# Side-chain requirements of a nanobody against an Hsp20 family protein

The surface that the nanobody covers consists of β-strands and adjoining loops, where small and sulfur-containing side chains lie beside a cluster of charged ones. It belongs to an Hsp20/alpha crystallin family protein from a Deltaproteobacteria bacterium.

Target sequence: MAEERKRVVVPMVNMMHDDGDTGLRIEVDLAGASKDSIELDMGTAGFCVRAEADSFRYESCFMLAHEVKPQEAKARFESGLLTVTVPFRESIHGHKVSIQ

Starting nanobody (VHH) sequence: QVQLQESGGGLVQPGGSLRLSCAASGDTSGVGIFGWYRQAPGHQRELVAVKFDEDREFYTESVKGRFTISRDNARKMVYLQMNSLKPEDTAVYYCNAAGAGDGGNSQFGVAYWGQGTQVTVSS

Co-folded model of the target and the binder:
């Protein structure tokens, strides 16, 4: 009748600036998850991730310190690691002035 | 800083409905995400719904089609419409907000939580 709920695990997340300081590189540890079960939902100020493993599931949302362009996010899953790159909406390391 | 105040919890019969409200106050200019979480006795706090600054929503599977998160930016309000309630929905419901931080080198935003409102679904 009632289905026993799988244990929910919050994945480990590491975030860093990309090489050019123009965006974020986000690494989400989804060890044990099947690639086809991964759902990544990215907004301007955060993201949510869901994934299924044999005896548990990942489901969590994480907030970002700076706004990003979610439409330009790219994600890759390999060997249990979900890697996301996404540009910042605005520069975070100073204002660059164009010279005409 | 942001303060959050929930309301609308209570006792309801199975199949009933409740609407939770969350009022945000303080400096909300940097807040881009609102959400609802819940915690039942003996369970970890779990995600229920998140509303992104874009018109996107994320729901845990057990509430899809029954719960609707919405927000009113002008009034700084977030709502959770809860229909077809089940005993399994019994929990303390917490409003959550997050946005841009100034916490030095952290890439994680700043999260704010309300004190919670009790929802009890029982016959």
């Amino acid at each position: 009748m009632a289905e026993e709920r799988k244990r929910v695990v919050v994945p480990m997340v590491n975030m860093m600036h990309d090489d050019g300081d123009t965006g974020l590189r986000i690494e989400v540890d989804l060890a044990g998850a099947s690639k086809d079960s991964i759902e990544l939902d990215m907004g301007t100020a955060g993201f949510c991730v869901r994934a299924e493993a044999d005896s548990f599931r990942y489901e969590s949302c994480f907030m970002l310190a700076h706004e990003v362009k979610p439409q330009e996010a790219k994600a890759r899953f390999e060997s249990g690691l979900l890697t996301v790159t996404v540009p910042f909406r605005e520069s975070i390391h100073g204002h660059k002035v164009s010279i005409q | 800083q942001v303060q959050l105040q929930e309301s609308g919890g209570g006792l309801v019969q199975p199949g009933g409905s409740l609407r939770l409200s969350c009022a945000a106050s303080g400096d909300t200019s940097g807040v881009g995400i609102f959400g609802w979480y819940r915690q039942a006795p003996g369970h970890q706090r779990e995600l229920v719904a998140v509303k992104f600054d874009e018109d996107r929503e994320f729901y845990t599977e057990s509430v899809k089609g029954r719960f609707t998160i919405s927000r009113d930016n002008a009034r700084k309000m977030v709502y959770l419409q809860m229909n077809s309630l089940k005993p399994e929905d019994t929990a303390v419901y917490y409003c959550n907000a997050a946005g841009a931080g100034d916490g030095g080198n952290s890439q994680f935003g700043v999260a704010y939580w309300g004190q919670g409102t009790q929802v009890t679904v029982s016959s």

All structures and binding effects are computational predictions, with no experimental measurement behind them. Numbering is sequential along each chain and follows no antibody scheme. Target residues are identified as such, and all others belong to the binder. Each candidate is made from the running best, initially the starting design, and compared with it.

## 1. Methionine in place of Ile33

Ile33, in CDR1, rests against target Ala45, Gly46 and Met63. The variant with methionine here is predicted to behave as an improved binder and becomes the running best. Met33 contacts target Phe62 and Met63, which suggests that its longer, unbranched chain reaches this hydrophobic stretch more easily.

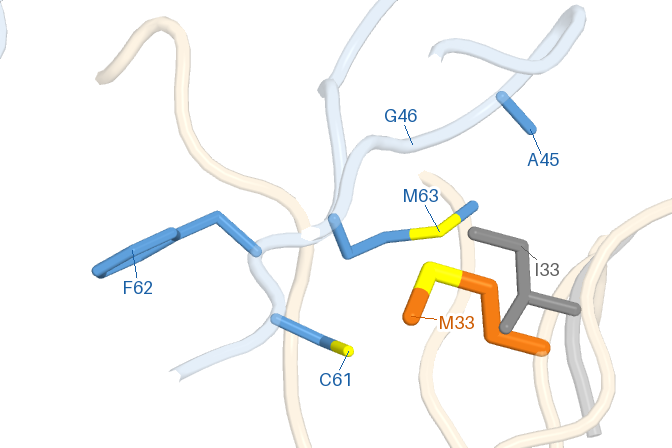
Methionine (orange) in place of Ile33 (gray), with target residues in blue, including Ala45, Gly46, Phe62 and Met63. In every panel, a dashed line is a polar contact in that particular model; the text counts only contacts that most of the models share.

## 2. Arginine in place of Val50

Val50, in CDR2, lies against target Cys61. Were the binder to take on arginine here, the predicted result would be a large loss of binding, so valine stays. The variant cannot be placed reliably on the target. A long, charged side chain is probably hard to accommodate over this nonpolar spot.

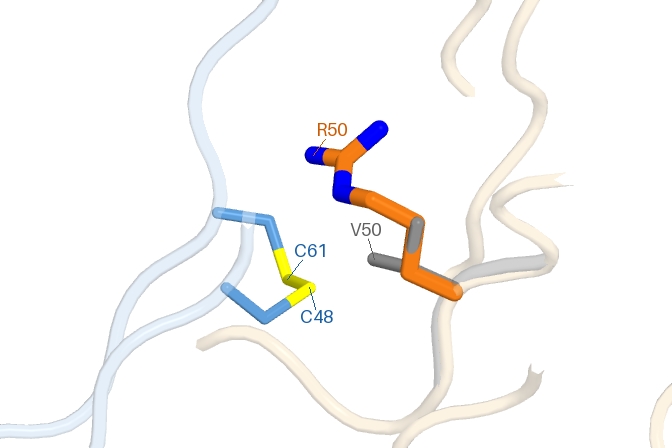
Arginine in place of Val50, overlaid on the earlier design's pose beside target Cys48 and Cys61.

## 3. Leucine in place of Asp53

Asp53, in CDR2, only grazes target Gly43 and Thr44. In the leucine variant, the modelled interaction is weakened, and aspartate is retained. Leu53 finds no stable contact, Phe52 exchanges target Asp41 for Gly46, and framework Leu47 leaves target Ser60. A hydrophobic group may bring little benefit where it has nothing to bury itself against.

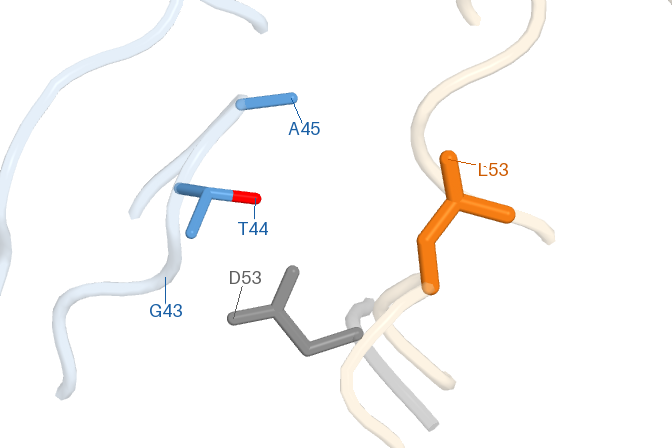
Leucine in place of Asp53, near target Gly43, Thr44 and Ala45.

## 4. Asparagine in place of Arg56

Asparagine is introduced in place of Arg56, a CDR2 residue that forms a salt bridge with target Asp41. The computed outcome for binding is essentially no change, and arginine stays. Asn56 hydrogen bonds to the backbone of target Met42, so one polar interaction may compensate for another.

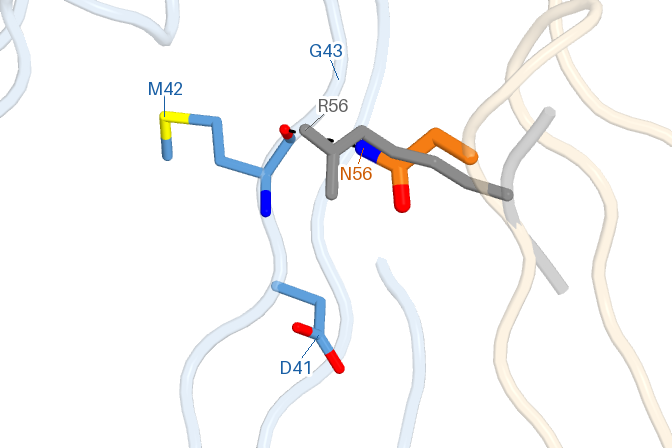
Asparagine in place of Arg56, with target Asp41, Met42 and Gly43.

## 5. Isoleucine in place of Phe52

Phe52, in CDR2, covers target Asp41, Gly43 and Cys48. The isoleucine variant is expected to be a better binder and is carried forward. Ile52 keeps the contacts with target Asp41 and Cys48, while Phe108 in CDR3 gains one with target Phe62. A compact aliphatic group may let the two surfaces settle together better than the ring does.

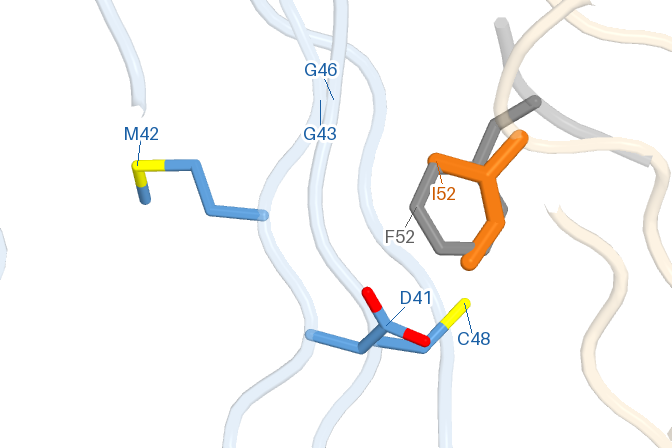
Isoleucine in place of Phe52, with target Asp41, Gly43, Gly46 and Cys48.

## 6. Leucine in place of Val50

Val50 now touches both Cys48 and Cys61 of the target. Were leucine to replace it, predicted binding would fall sharply, and the substitution is set aside. Leu50 contacts only target Cys61, and Leu47 loses target Ser60. Hydrophobicity alone thus seems insufficient, and the short, β-branched shape of valine may matter.

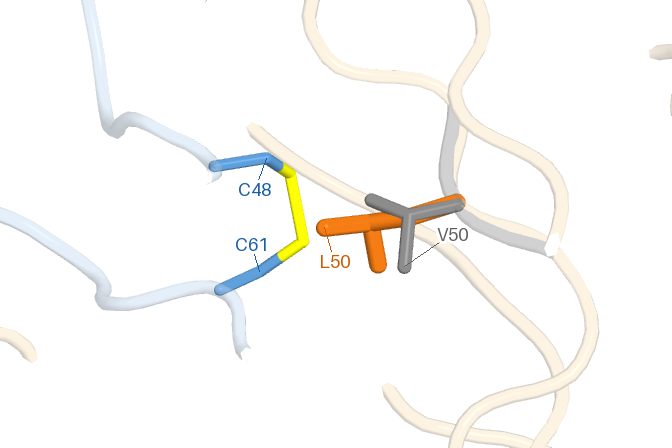
Leucine in place of Val50, beside target Cys48 and Cys61.

## 7. Tryptophan in place of Phe58 and leucine in place of Ala100

Phe58, in CDR2, lies across target Cys48, Arg50, Glu59 and Cys61, whereas Ala100, in CDR3, scarcely reaches target Met63 and Ala65. In the variant with tryptophan and leucine at these respective positions, the predicted interaction is strengthened, and both substitutions are kept.

Trp58 spans target Glu39, Asp41, Cys48, Val49, Arg50 and Cys61 and hydrogen bonds to target Glu59. Leu100 meets target Ala65 and His66. An indole offers both a broad face and a hydrogen bond donor, which plausibly suits this partly charged patch, although the gain cannot be assigned to either substitution alone.

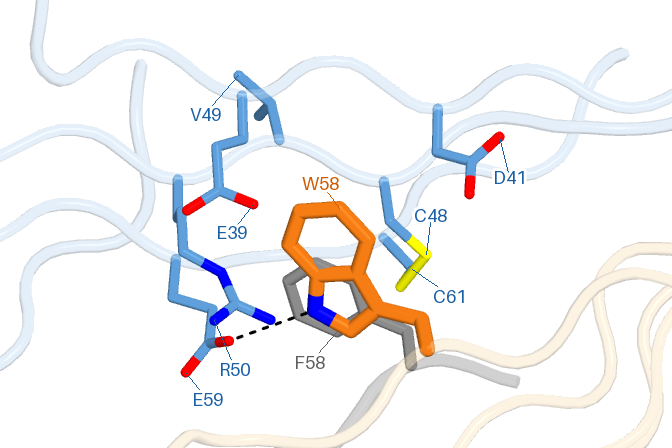
Tryptophan in place of Phe58, with target residues including Glu39, Cys48, Arg50 and Glu59.

## 8. Isoleucine in place of Trp58 and tyrosine in place of Gly109

Isoleucine replaces Trp58, with its broad footprint around target Cys48 and Arg50, and tyrosine replaces Gly109, a CDR3 residue whose backbone hydrogen bonds to that of target Met63. The computed outcome is a steep decline in binding, and neither is adopted. No dependable model of the complex emerges. Loss of the indole, crowding by tyrosine, or both could be responsible.

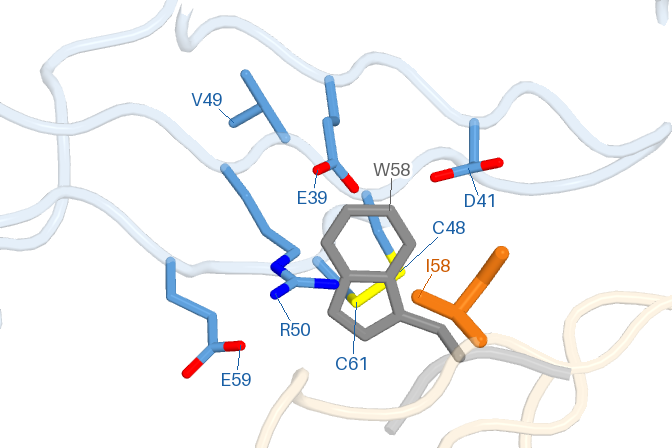
Isoleucine in place of Trp58, with target residues including Asp41, Cys48, Arg50 and Glu59.

## 9. Isoleucine in place of Gly109

Gly109 engages target Met63 through its backbone hydrogen bond. The isoleucine variant behaves in the predictions as an improved binder and becomes the running best. Ile109 packs against target Met63, and this nonpolar contact may outweigh the hydrogen bond it replaces.

Shifts elsewhere could also contribute. Met33, His43 and Ile52 gain contacts with target Phe62, Arg5 and Gly46, respectively, while Leu100 leaves target His66 and Gln107 leaves target Met15 and His17.

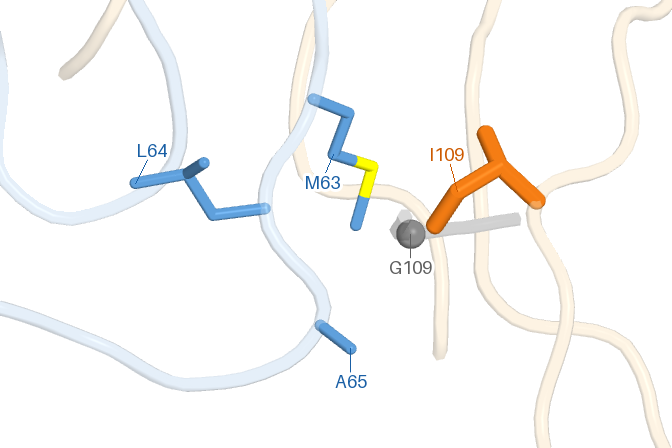
Isoleucine in place of Gly109, with target Met63, Leu64 and Ala65.

## 10. Proline in place of Gly32

Gly32, in CDR1, makes only glancing contact with target Met63. Were the binder to take on proline here, predicted binding would stay about the same, and glycine remains. Pro32 rests on target Ala45 and Met63, but Met33 loses target Gly46, so the gain and loss may cancel.

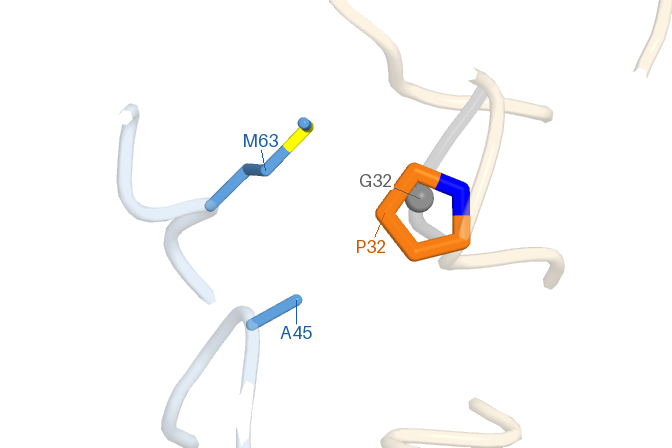
Proline in place of Gly32, beside target Ala45 and Met63.

## 11. Arginine in place of Ile52 and serine in place of Leu100

Ile52 sits against target Asp41, Gly46 and Cys48, and Leu100 against target Met63 and Ala65. In the variant carrying arginine and serine, respectively, the modelled interaction is greatly weakened, and the running best stands. The binder's placement is too uncertain for contacts to be read. Both substitutions put polar groups at sites of hydrophobic packing, and either could account for the loss.

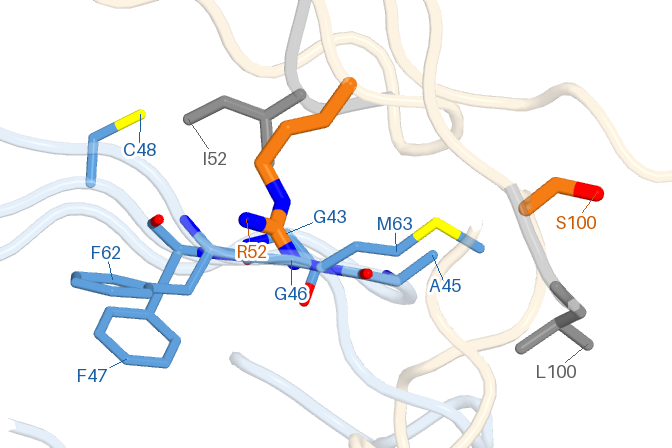
Arginine in place of Ile52 and serine in place of Leu100, overlaid on the earlier design's pose near target Gly46, Cys48, Phe62 and Met63.

## 12. Isoleucine in place of Trp58

Isoleucine is introduced, this time alone, in place of Trp58, which covers the target's Cys48 region and hydrogen bonds to its Glu59. The predicted outcome is a large decline in binding, so tryptophan stays. Ile58 reaches only target Asp41 and Cys48, and Ile52 slips from target Gly46 and Cys48 toward Gly43. The position appears to need a broad aromatic surface, which both phenylalanine and tryptophan supply.

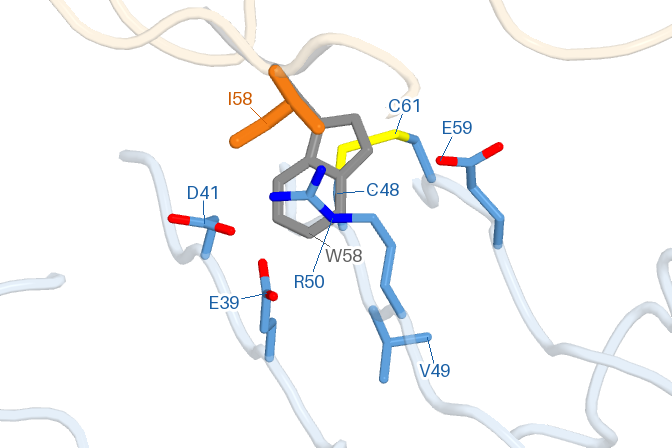
Isoleucine in place of Trp58, with target residues including Glu39, Asp41, Cys48 and Glu59.

## 13. Tyrosine in place of Arg56 and leucine in place of Gln107

Arg56 now pairs with target Asp41 and hydrogen bonds to the backbone of target Met42, while Gln107, in CDR3, brushes target Ala65 and His66. The variant with tyrosine and leucine, respectively, is predicted to be a severely compromised binder and is not kept.

Tyr56 lies against target Met42 and Gly43 without either polar interaction, and Leu107 has no lasting contact. Ile52 also loses target Asp41, and Gln44 no longer packs against target Val8. The lost polar interactions are a possible cause, but this candidate does not separate the two substitutions.

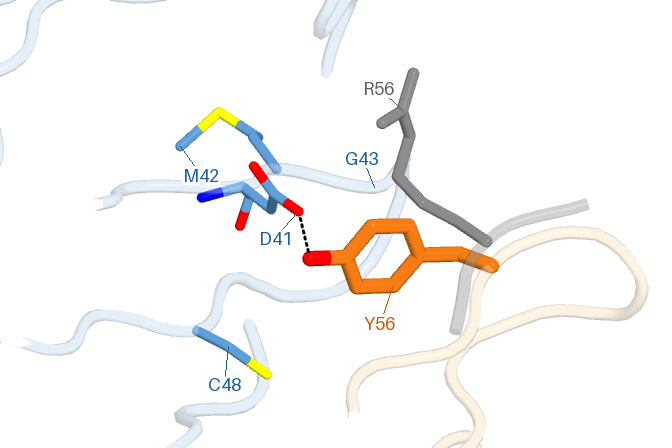
Tyrosine in place of Arg56, with target Asp41, Met42, Gly43 and Cys48.

## 14. Proline in place of Gly99

Gly99, in CDR3, lies at the fringe of target Met63. Were proline to take its place, the expected result would be a loss of binding, so glycine is retained. Pro99 touches the same residue just as lightly, and the contacts do not explain the difference. Proline may restrict a backbone shape that the loop needs.

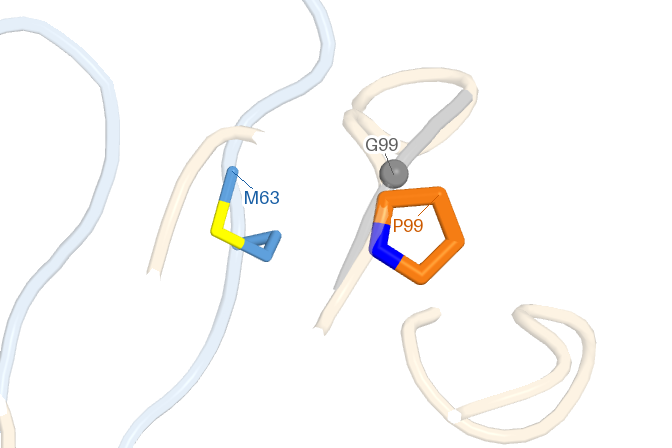
Proline in place of Gly99, near target Met63.

## 15. Tryptophan in place of Val50 and valine in place of Trp58

Val50 and Trp58 share target Cys48 and Cys61, with the tryptophan extending to the charged residues nearby. In the variant that exchanges these two side chains, the computed interaction is much weakened, and the exchange is discarded. No reliable bound arrangement is found. Since the overall composition is unchanged, the location of the bulk seems to be what matters.

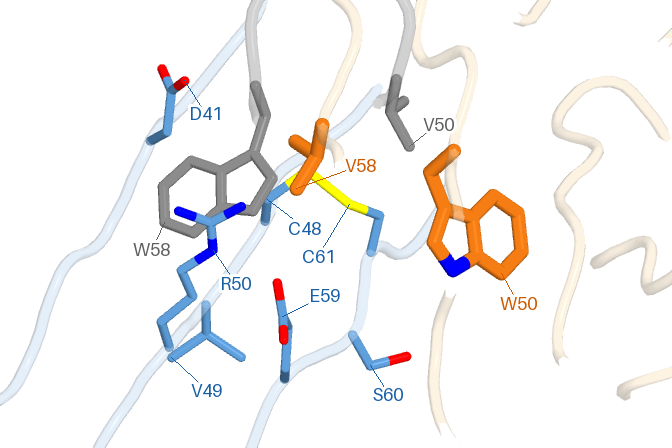
Valine in place of Trp58 and tryptophan in place of Val50, with target residues including Cys48, Arg50, Glu59 and Cys61.

## 16. Tyrosine in place of Arg56

Tyrosine alone now replaces Arg56, the partner of target Asp41 and of the target Met42 backbone. The modelled outcome is a large decline in binding, and arginine stays. Tyr56 hydrogen bonds to target Asp41 and lies against target Asp41, Gly43 and Cys48, while Ile52 loses its contacts with the first and last of these.

Because asparagine is tolerated in an earlier background, loss of charge is unlikely to be the whole explanation. The rigid ring more probably displaces Ile52.

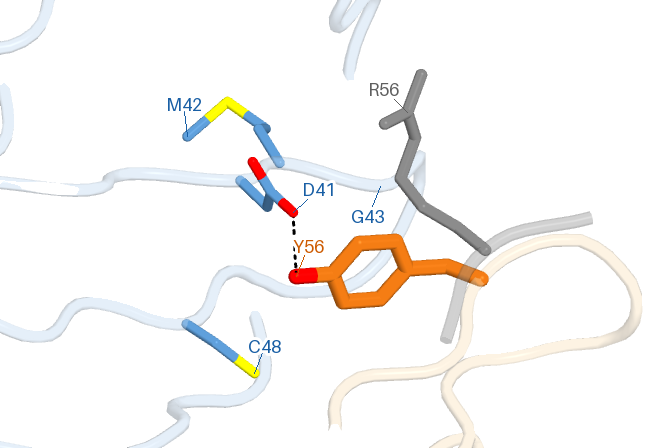
Tyrosine in place of Arg56, beside target Asp41, Met42, Gly43 and Cys48.

## 17. Tryptophan in place of Val50 and proline in place of Ile109

Val50 contacts target Cys48 and Cys61, and Ile109 contacts target Met63. The variant with tryptophan and proline, respectively, is predicted to behave as a compromised binder, and neither is carried forward. Both new residues keep these contacts, and Trp50 adds target Phe62. However, Met33 loses target Phe62, Ile52 loses target Gly46, and Arg56 loses its hydrogen bond to target Met42. The indole may gain contact at its neighbours' expense, though proline could also contribute.

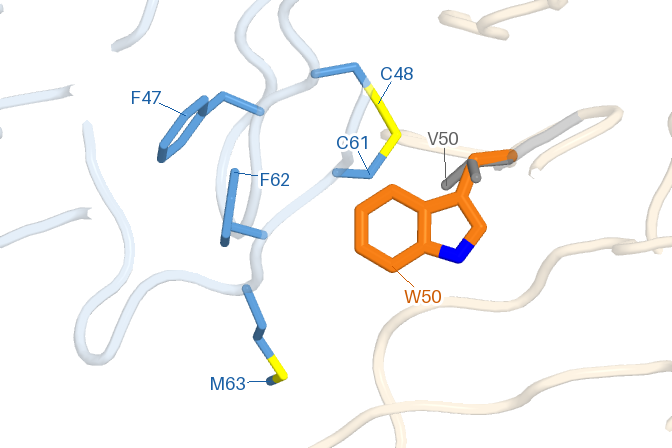
Tryptophan in place of Val50, with target residues including Cys48, Cys61 and Phe62.

## 18. Lysine in place of Arg56

Arg56 holds its salt bridge to target Asp41 and its hydrogen bond to the target Met42 backbone. Were the binder to take on lysine, little change in binding would be expected, and the running best keeps arginine. Lys56 preserves the salt bridge and lies along target Asp41, Met42 and Gly43. Together with asparagine, it suggests that several polar, nonaromatic side chains can serve here.

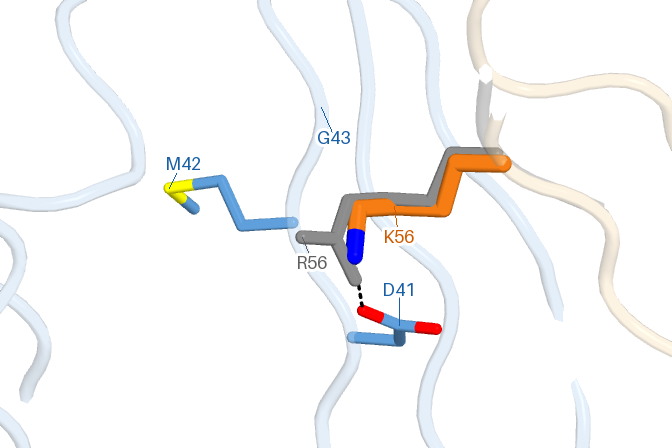
Lysine in place of Arg56, with target Asp41, Met42 and Gly43.

## 19. Serine in place of Asp53

In the running best, Asp53 hydrogen bonds to the backbone of target Thr44. In the serine variant, the predicted interaction is greatly weakened, so aspartate remains. Ser53 only skims target Gly43 and Thr44. Val50 also loses target Cys48, Trp58 loses target Glu39, and Arg56 loses its hydrogen bond to target Met42. Given that leucine is also unfavourable, aspartate may help to position CDR2 as a whole.

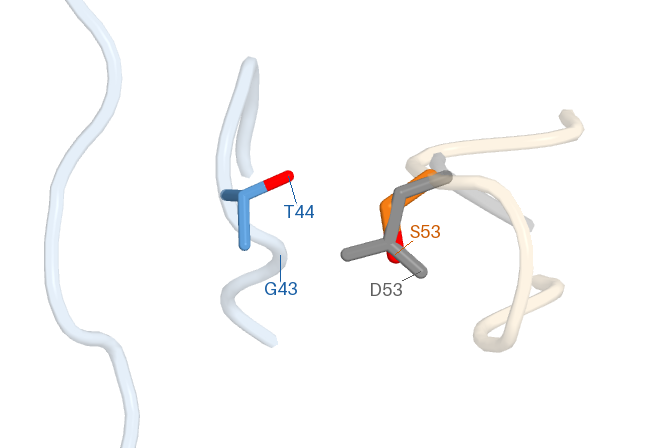
Serine in place of Asp53, near target Gly43 and Thr44.

## The resulting design and the preferences of the target

The best design overall is candidate 9, which is predicted to bind far better than the starting nanobody and has a confidently modelled interface. It carries methionine in place of Ile33, isoleucine in place of Phe52, tryptophan in place of Phe58, leucine in place of Ala100 and isoleucine in place of Gly109.

Final sequence: QVQLQESGGGLVQPGGSLRLSCAASGDTSGVGMFGWYRQAPGHQRELVAVKIDEDREWYTESVKGRFTISRDNARKMVYLQMNSLKPEDTAVYYCNAAGLGDGGNSQFIVAYWGQGTQVTVSS

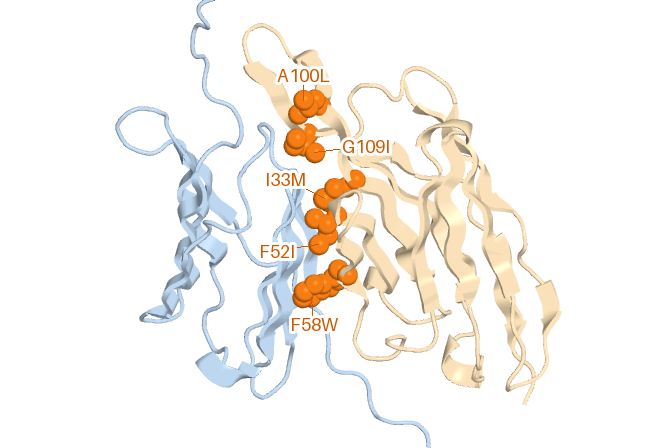
The final complex, with the target in pale blue, the binder in pale orange and the side chains that differ from the start as orange spheres.

The predictions favour a binder that covers two largely nonpolar patches. Around target Cys48 and Cys61, they favour a small valine at binder position 50, a compact isoleucine at 52 and a broad aromatic at 58, where tryptophan also hydrogen bonds to target Glu59. Around target Met63, they favour methionine at binder position 33 and isoleucine at 109. Leucine at 100 belongs to this second group, although its contribution is not isolated.

At the margins, the predictions favour aspartate at binder position 53, beside the target Thr44 backbone, and a polar, nonaromatic residue at 56, beside target Asp41. Framework contacts, including salt bridges from Glu46 to target Arg5 and from Glu61 to target Arg50, are present but untested. The substitutions to avoid, on this computed evidence, are larger residues at 50, leucine or serine at 53, tyrosine at 56, smaller aliphatic residues at 58, proline at 99, and polar replacements at 52 and 100 together.